# Mutating a minibinder against a Fodinibius core-binding domain

The target is a core-binding (CB) domain-containing protein from Fodinibius.

Target sequence: MAQSPLLSKMRTEIRRQQYSYFTERAYIKWVVQFVKYHNMQHPSELDEEDVLRFLIYLEENKEYSLPIQKQALCALLFLYDRILNKPLKTLSRPQVFES

Starting binder sequence: MSEEEERRRRYLERFKRIMLKALRVLSSYYGFDLEAALEFYLGFRKLVRKGLEFDDPEFQRELRRIARRAFGSRGDELQRIMREVYRQ

The two are predicted to dock like this:
């Protein structure tokens, strides 16, 4: 996982955006933890609910503060928007819930 | 883990499932708002930890307040959906 094409692409894009070394390290760490939480499932197969479940997990099991949880959220928003081209949005497409 | 802690944990897990089902329904109409959902969850968790029953009027008043803070006017719909899911 740490040497995956996904993480290589992430490092390249973070550096292209001229983010700090600390931001790069934090974002990579959060994405690795997210993937491990979902049993190594590729993030392209996951959605907003899967991200929420991870953030809830962090709050319930790691006692991370709200600023740290928001950092995790920022890392995952970056992943989906910049790397996967699958932005996590509130109004991406209207749909009727199928029961 | 104490008996009381385990009971509280089961409450949180039950209400977490109700919340996630309701958020899925709400999101089918409006799209998923992850930041609002997280804000709602944090308030909702505090509310559930008070140990009130879901149908308690105080629980419902606080639930409405938390839902509106996170989702604005759509919070009323979230509350309605949660009631529907709870009854199932």
């Amino acid at each position: 996982m740490a040497q995956s094409p996904l993480l290589s692409k992430m490092r390249t894009e973070i550096r292209r955006q001229q983010y700090s070394y600390f931001t790069e390290r934090a974002y990579i760490k959060w994405v690795v933890q997210f993937v491990k939480y979902h049993n190594m499932q590729h993030p392209s197969e996951l959605d907003e609910e899967d991200v929420l479940r991870f953030l809830i997990y962090l709050e319930e099991n790691k006692e991370y503060s709200l600023p740290i949880q928001k950092q995790a959220l920022c890392a995952l928003l970056f992943l989906y928007d910049r790397i996967l081209n699958k932005p996590l949005k509130t109004l991406s497409r209207p749909q009727v819930f199928e029961s | 883990m104490s008996e009381e802690e385990e009971r509280r944990r089961r409450y949180l897990e039950r209400f977490k499932r109700i919340m996630l089902k309701a958020l899925r329904v709400l999101s089918s109409y409006y799209g998923f708002d992850l930041e609002a959902a997280l804000e709602f969850y944090l308030g909702f968790r505090k509310l559930v930890r008070k140990g009130l029953e879901f149908d308690d009027p105080e629980f419902q008043r606080e639930l409405r307040r938390i839902a509106r803070r996170a989702f604005g006017s759509r919070g009323d719909e979230l509350q309605r959906i949660m009631r529907e899911v709870y009854r199932q």

All structures and outcomes here are computed, so every statement about binding is a prediction from a modeled interface, not a measurement.

1. The binder's L38, in helix 2, rests against target L55. What happens with L to M at position 38? The mutation is predicted to be harmless, and the starting design stays the best so far. Methionine touches target L52 and E59 as well as L55, but a wider reach alone apparently adds little.

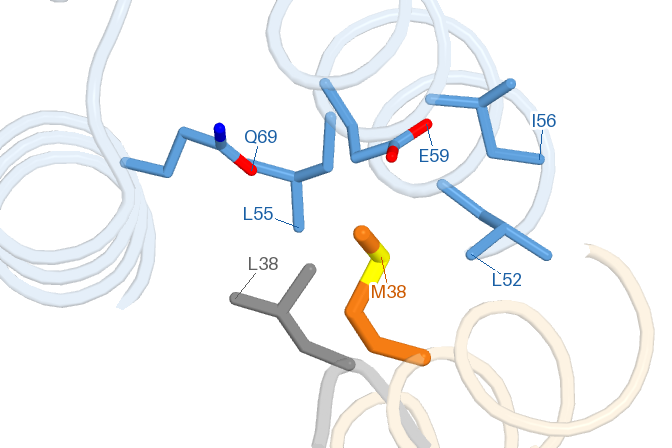
L to M at position 38 near target L52, L55 and E59, with the old side chain gray, the new one orange and target residues blue. Only one of the repeated predictions is pictured each time, with dashes for its possible hydrogen bonds; some don't hold up in repeat predictions, and the text doesn't count them.

2. In binder helix 1, K16 forms a salt bridge with target E60, while R24 forms one with E49 and lies near the like-charged R53. How do K to Y at position 16 and R to Y at position 24 fare together? The design ranks far worse, and the model cannot place it reliably on the target. Losing both charge pairs is a plausible cause, though neither mutation is tested alone.

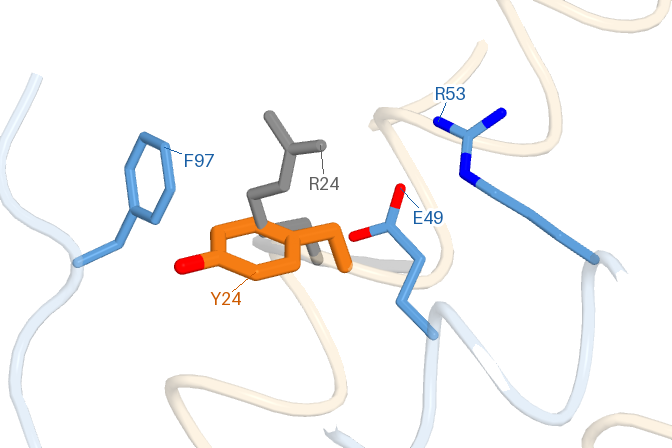
R to Y at position 24, laid onto the earlier pose, near target E49 and R53.

3. Binder L20, in helix 1, grazes target E49, L52 and R53, and E39, in helix 2, has no lasting contact. What follows from L to F at position 20 with E to N at position 39? The pair is predicted to be helpful, and both are carried forward. F20 packs against all three residues and adds I56, while N39 still has no steady partner. The larger ring may fill the space better, but this design cannot separate the two mutations.

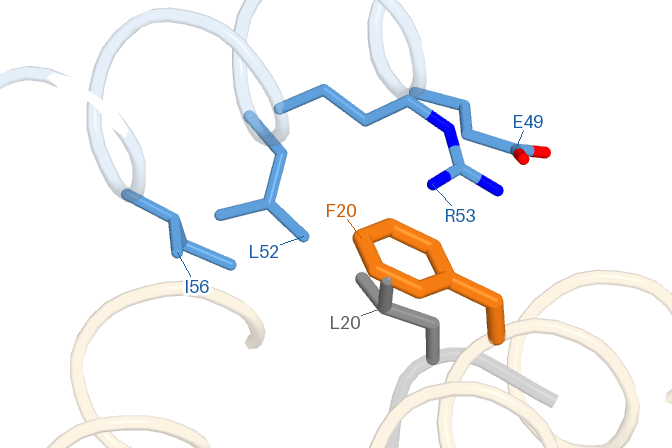
L to F at position 20, with target E49, L52, R53 and I56.

4. Binder A36, in helix 2, lies against target L91. Does A to R at position 36 matter? The design ranks about level with the best design so far and is not kept. Arginine touches the same leucine and finds no partner for its charge, which may explain the tie.

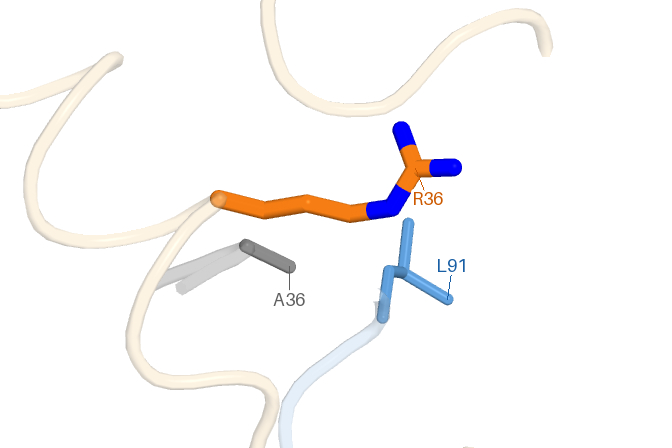
A to R at position 36, beside target L91.

5. Binder L23, in helix 1, brushes target L52. D33, in the following loop, packs against target T90 and L91 and hydrogen-bonds to the L91 backbone. What comes of L to A at position 23 with D to N at position 33? The result is inferior by the score, and the binder shifts on the target. A23 has no steady contact, and N33 keeps only the packing on L91. The lost hydrogen bond may matter, though the smaller residue at 23 could also contribute.

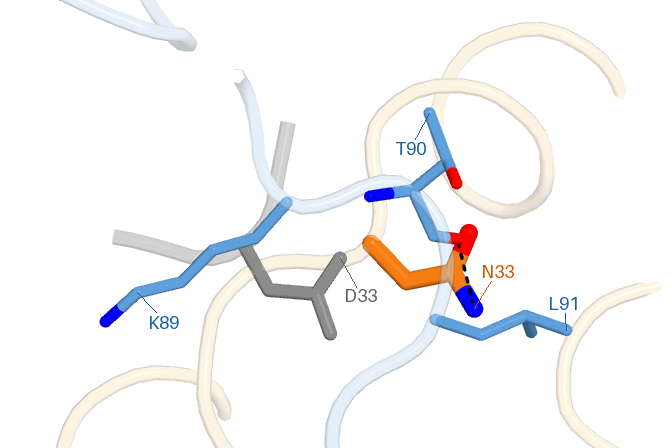
D to N at position 33, with target K89, T90 and L91.

6. Neither Y11 nor V25, in binder helix 1, touches the target consistently. What do Y to N at position 11 and V to I at position 25 do? They are predicted to be harmless and are not carried forward. The pose moves and binder Y41 picks up packing on target E59, but both new residues stay off the interface, probably leaving them little influence.

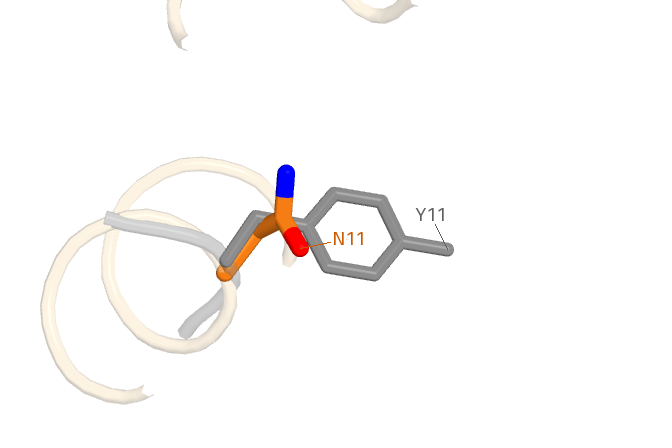
Y to N at position 11, with the old binder laid onto the new pose and no target residue close enough to draw.

7. Binder F32, in the loop, packs against target E48 and E49, and L38 against L52 and L55. How does the design respond to F to V at position 32 and L to A at position 38? It ranks worse. In a shifted pose, V32 meets target L91 instead, and A38 only skims L52. Shrinking two hydrophobic side chains probably weakens the packing, though their separate effects are unknown.

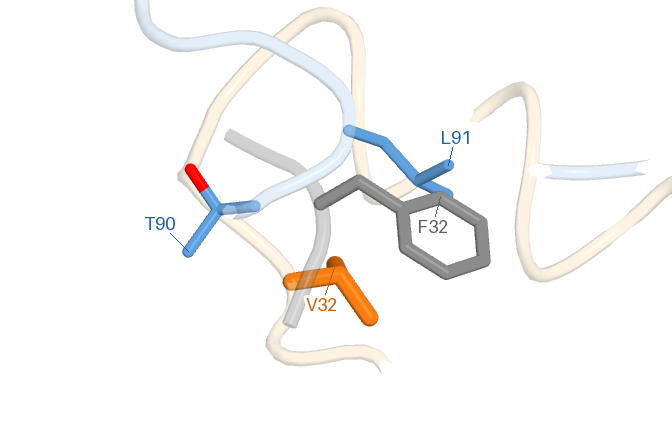
F to V at position 32, with the old binder laid onto the new pose, near target T90 and L91.

8. Binder F71, in helix 3, makes glancing contact with target L91. What is the effect of F to M at position 71? The score is essentially unchanged, and F71 stays. Methionine has no steady contact, suggesting that the ring's light touch contributes little.

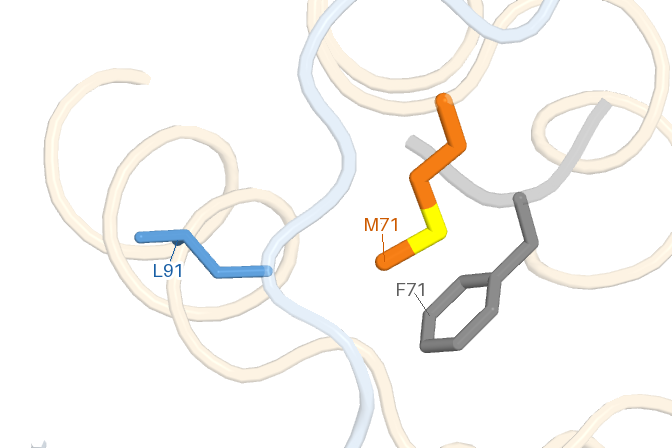
F to M at position 71, near target L91.

9. With binder L38 lying against target L52 and L55, what does L to E at position 38 bring? The mutation is predicted to be very harmful, and no dependable pose emerges. A likely reason is that glutamate puts a negative charge against leucines, with the target's acidic E59 nearby.

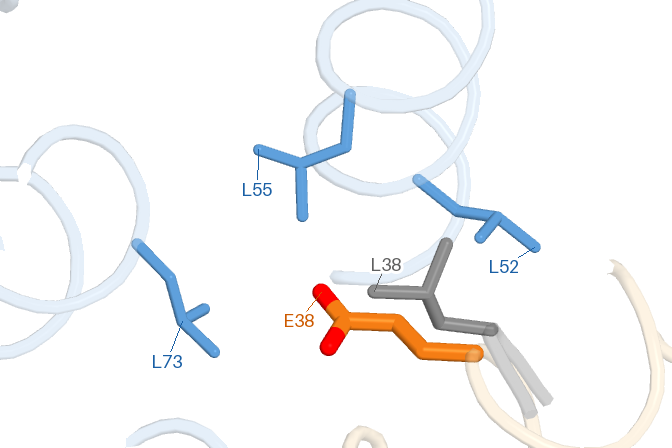
L to E at position 38, laid onto the earlier pose, with target L52, L55 and L73.

10. Binder E35, early in helix 2, packs against target T90. How does E to V at position 35 compare? It is superior by the score, and this becomes the best design so far. Valine keeps T90 and adds V96. Binder L38 now reaches target F97, N39 reaches V96, and D33 hydrogen-bonds to S92. A compact, uncharged side chain seems to let the target's C-terminal tail settle against the binder.

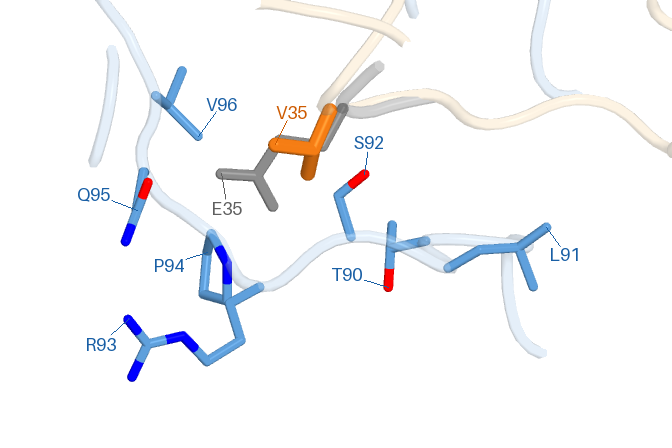
E to V at position 35, with target T90, S92 and V96.

11. Binder L47, in helix 2, has no regular contact with the target. Does L to I at position 47 change anything? The design ranks about the same and is set aside. A few contacts change elsewhere, but isoleucine also stays clear of the target, so a tie is unsurprising.

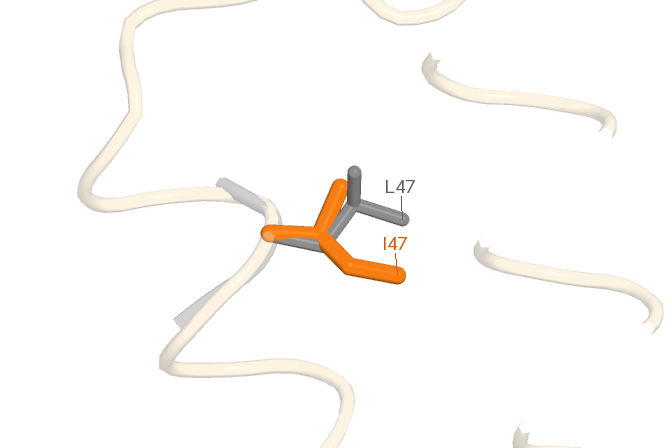
L to I at position 47, with no target residue close enough to draw.

12. Binder Y41, in helix 2, packs against target I56 and E59 and hydrogen-bonds to E60. What about Y to L at position 41? This design ranks far worse. Leucine touches L52 and I56 but cannot make the hydrogen bond, and binder V35 loses T90 and V96. New salt bridges from binder R45 and R49 do not compensate. Tyrosine probably suits this spot because its ring covers nonpolar surface while its hydroxyl reaches an acid.

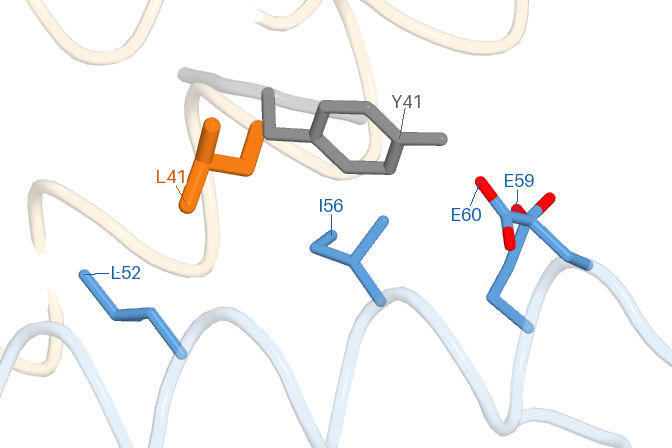
Y to L at position 41, with target L52, I56, E59 and E60.

13. Binder R69, in helix 3, packs against target E98 and forms a salt bridge with it. How does R to K at position 69 turn out? It is predicted to be harmless, though R69 is retained. Lysine has no steady contact with the target, so this bridge appears dispensable.

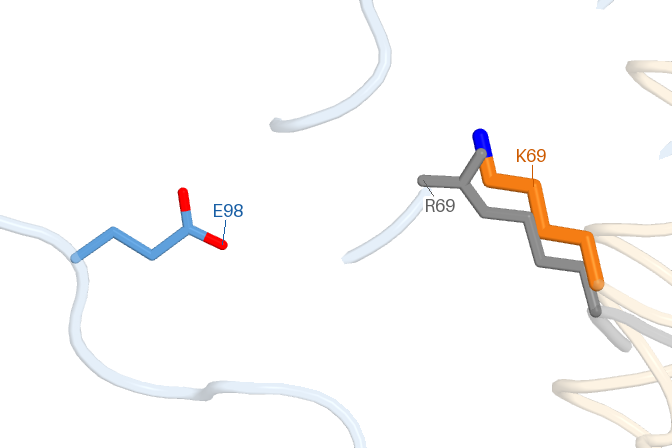
R to K at position 69, near target E98.

14. Binder L38 now touches target L52, L55, V96 and F97. What happens with L to R at position 38? The design ranks better and becomes the best design so far. Arginine still packs against L52 and F97, forms a salt bridge with E59, and hydrogen-bonds to Q69 and the E98 backbone. Its long stem can apparently stand in for leucine while its positive tip reaches polar partners, which methionine and glutamate are ill suited to match.

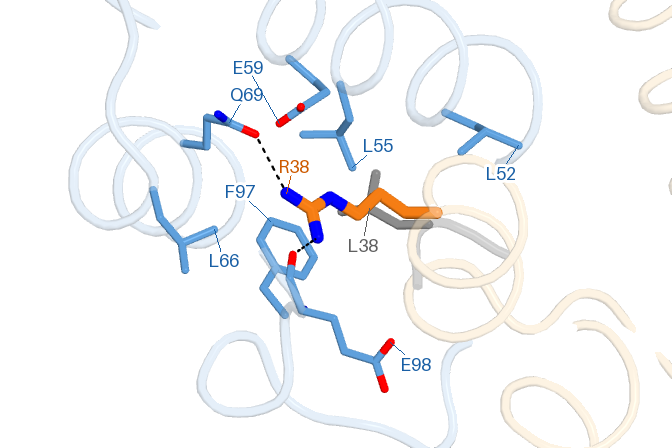
L to R at position 38, with target L52, E59, Q69, F97 and E98.

15. Binder N39 now hydrogen-bonds to the backbone of target V96 and E98 and packs against E98. What does restoring the starting residue, N to E at position 39, do? The reversal is predicted to be harmful. Glutamate has no steady contact, and binder D33 and V35 lose their hydrogen bonds to target T90. Asparagine's amide can donate hydrogen bonds, whereas a carboxylate cannot and may be repelled by E98.

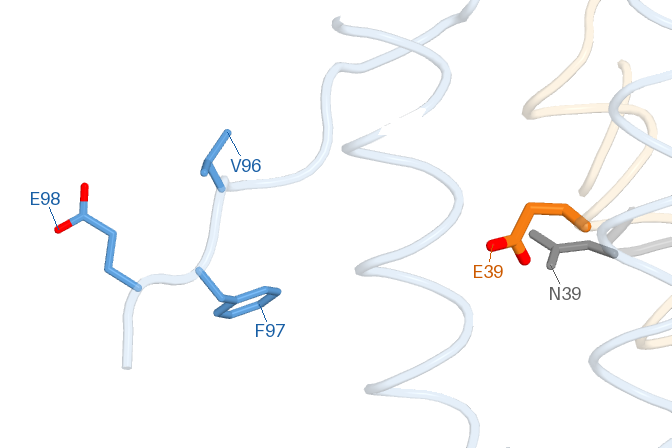
N to E at position 39, with target V96, F97 and E98.

16. Binder F32 now rests on target E48 and L52. How does F to L at position 32 fare? The two designs are about equal by the score, so F32 stays. Leucine keeps both contacts, suggesting that a sizable hydrophobic side chain is enough here, even without a ring.

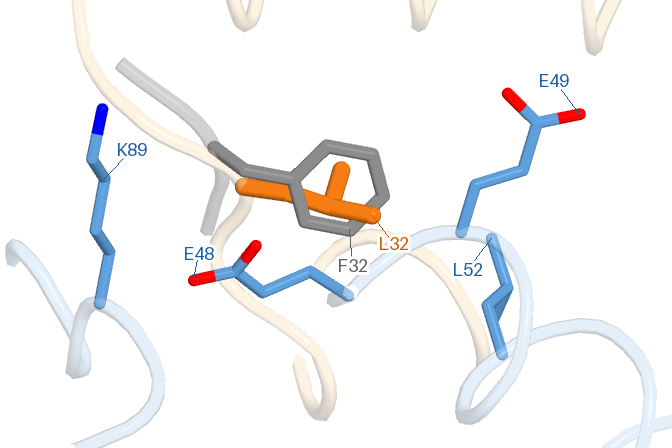
F to L at position 32, with target E48 and L52.

17. Binder S27, in helix 1, has no steady partner on the target. What results from S to R at position 27? It ranks about the same and is not adopted. Arginine forms salt bridges with target D47 and E48, while binder V35 loses its backbone hydrogen bond to T90. The changes may offset each other, or these bridges may simply be worth little.

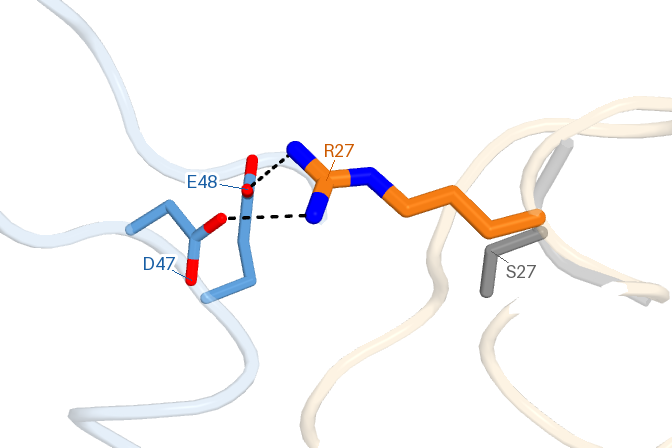
S to R at position 27, with target D47 and E48.

18. At the start of binder helix 2, L34 packs against target V51, L52 and L55 and shares a backbone hydrogen bond with K89. V35 packs against S92 and F97, and its backbone hydrogen-bonds to T90. What follows from L to M at position 34 with V to L at position 35? The design is far inferior by the score. M34 keeps the packing and adds E48, but L35 holds only F97. Both backbone bonds vanish, as do binder D33's hydrogen bonds to T90 and L91. The new shapes probably unsettle the fit against this target loop, though neither mutation can be blamed alone.

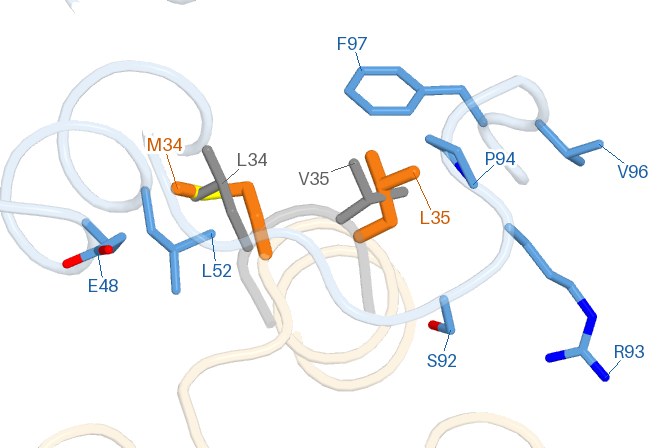
L to M at position 34 and V to L at position 35, with target E48, L52, S92 and F97.

The best design overall is design 14, which ranks far better than the start and has a confidently predicted interface. It carries L to F at position 20, E to V at position 35, L to R at position 38 and E to N at position 39.

Final binder sequence: MSEEEERRRRYLERFKRIMFKALRVLSSYYGFDLVAARNFYLGFRKLVRKGLEFDDPEFQRELRRIARRAFGSRGDELQRIMREVYRQ

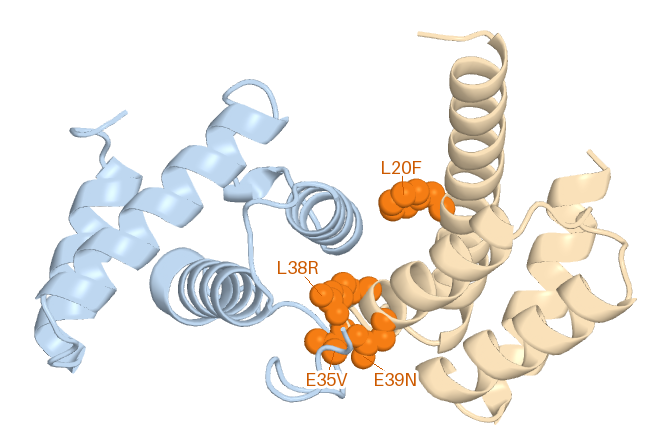
The final complex, with the target pale blue, the binder pale orange and side chains that differ from the start as orange spheres.

The predictions favor a binder that covers the target's V51, L52, L55 and I56 with hydrophobic side chains: F20, L34, and phenylalanine or leucine at 32. Around that patch, they favor tyrosine at 41 to reach target E60 and arginine at 38 to link E59, Q69 and the tail. Along the target stretch from K89 to E98, they favor the hydrogen bonds of binder D33, a compact valine at 35 and an amide at 39.

They disfavor glutamate at 35, 38 or 39 and leucine at 41. They also disfavor, as pairs, replacing the basic residues at 16 and 24 with tyrosine, shrinking 32 and 38, altering 23 and 33, and enlarging or reshaping 34 and 35. Peripheral salt bridges, such as those from 27 and 69, make little predicted difference.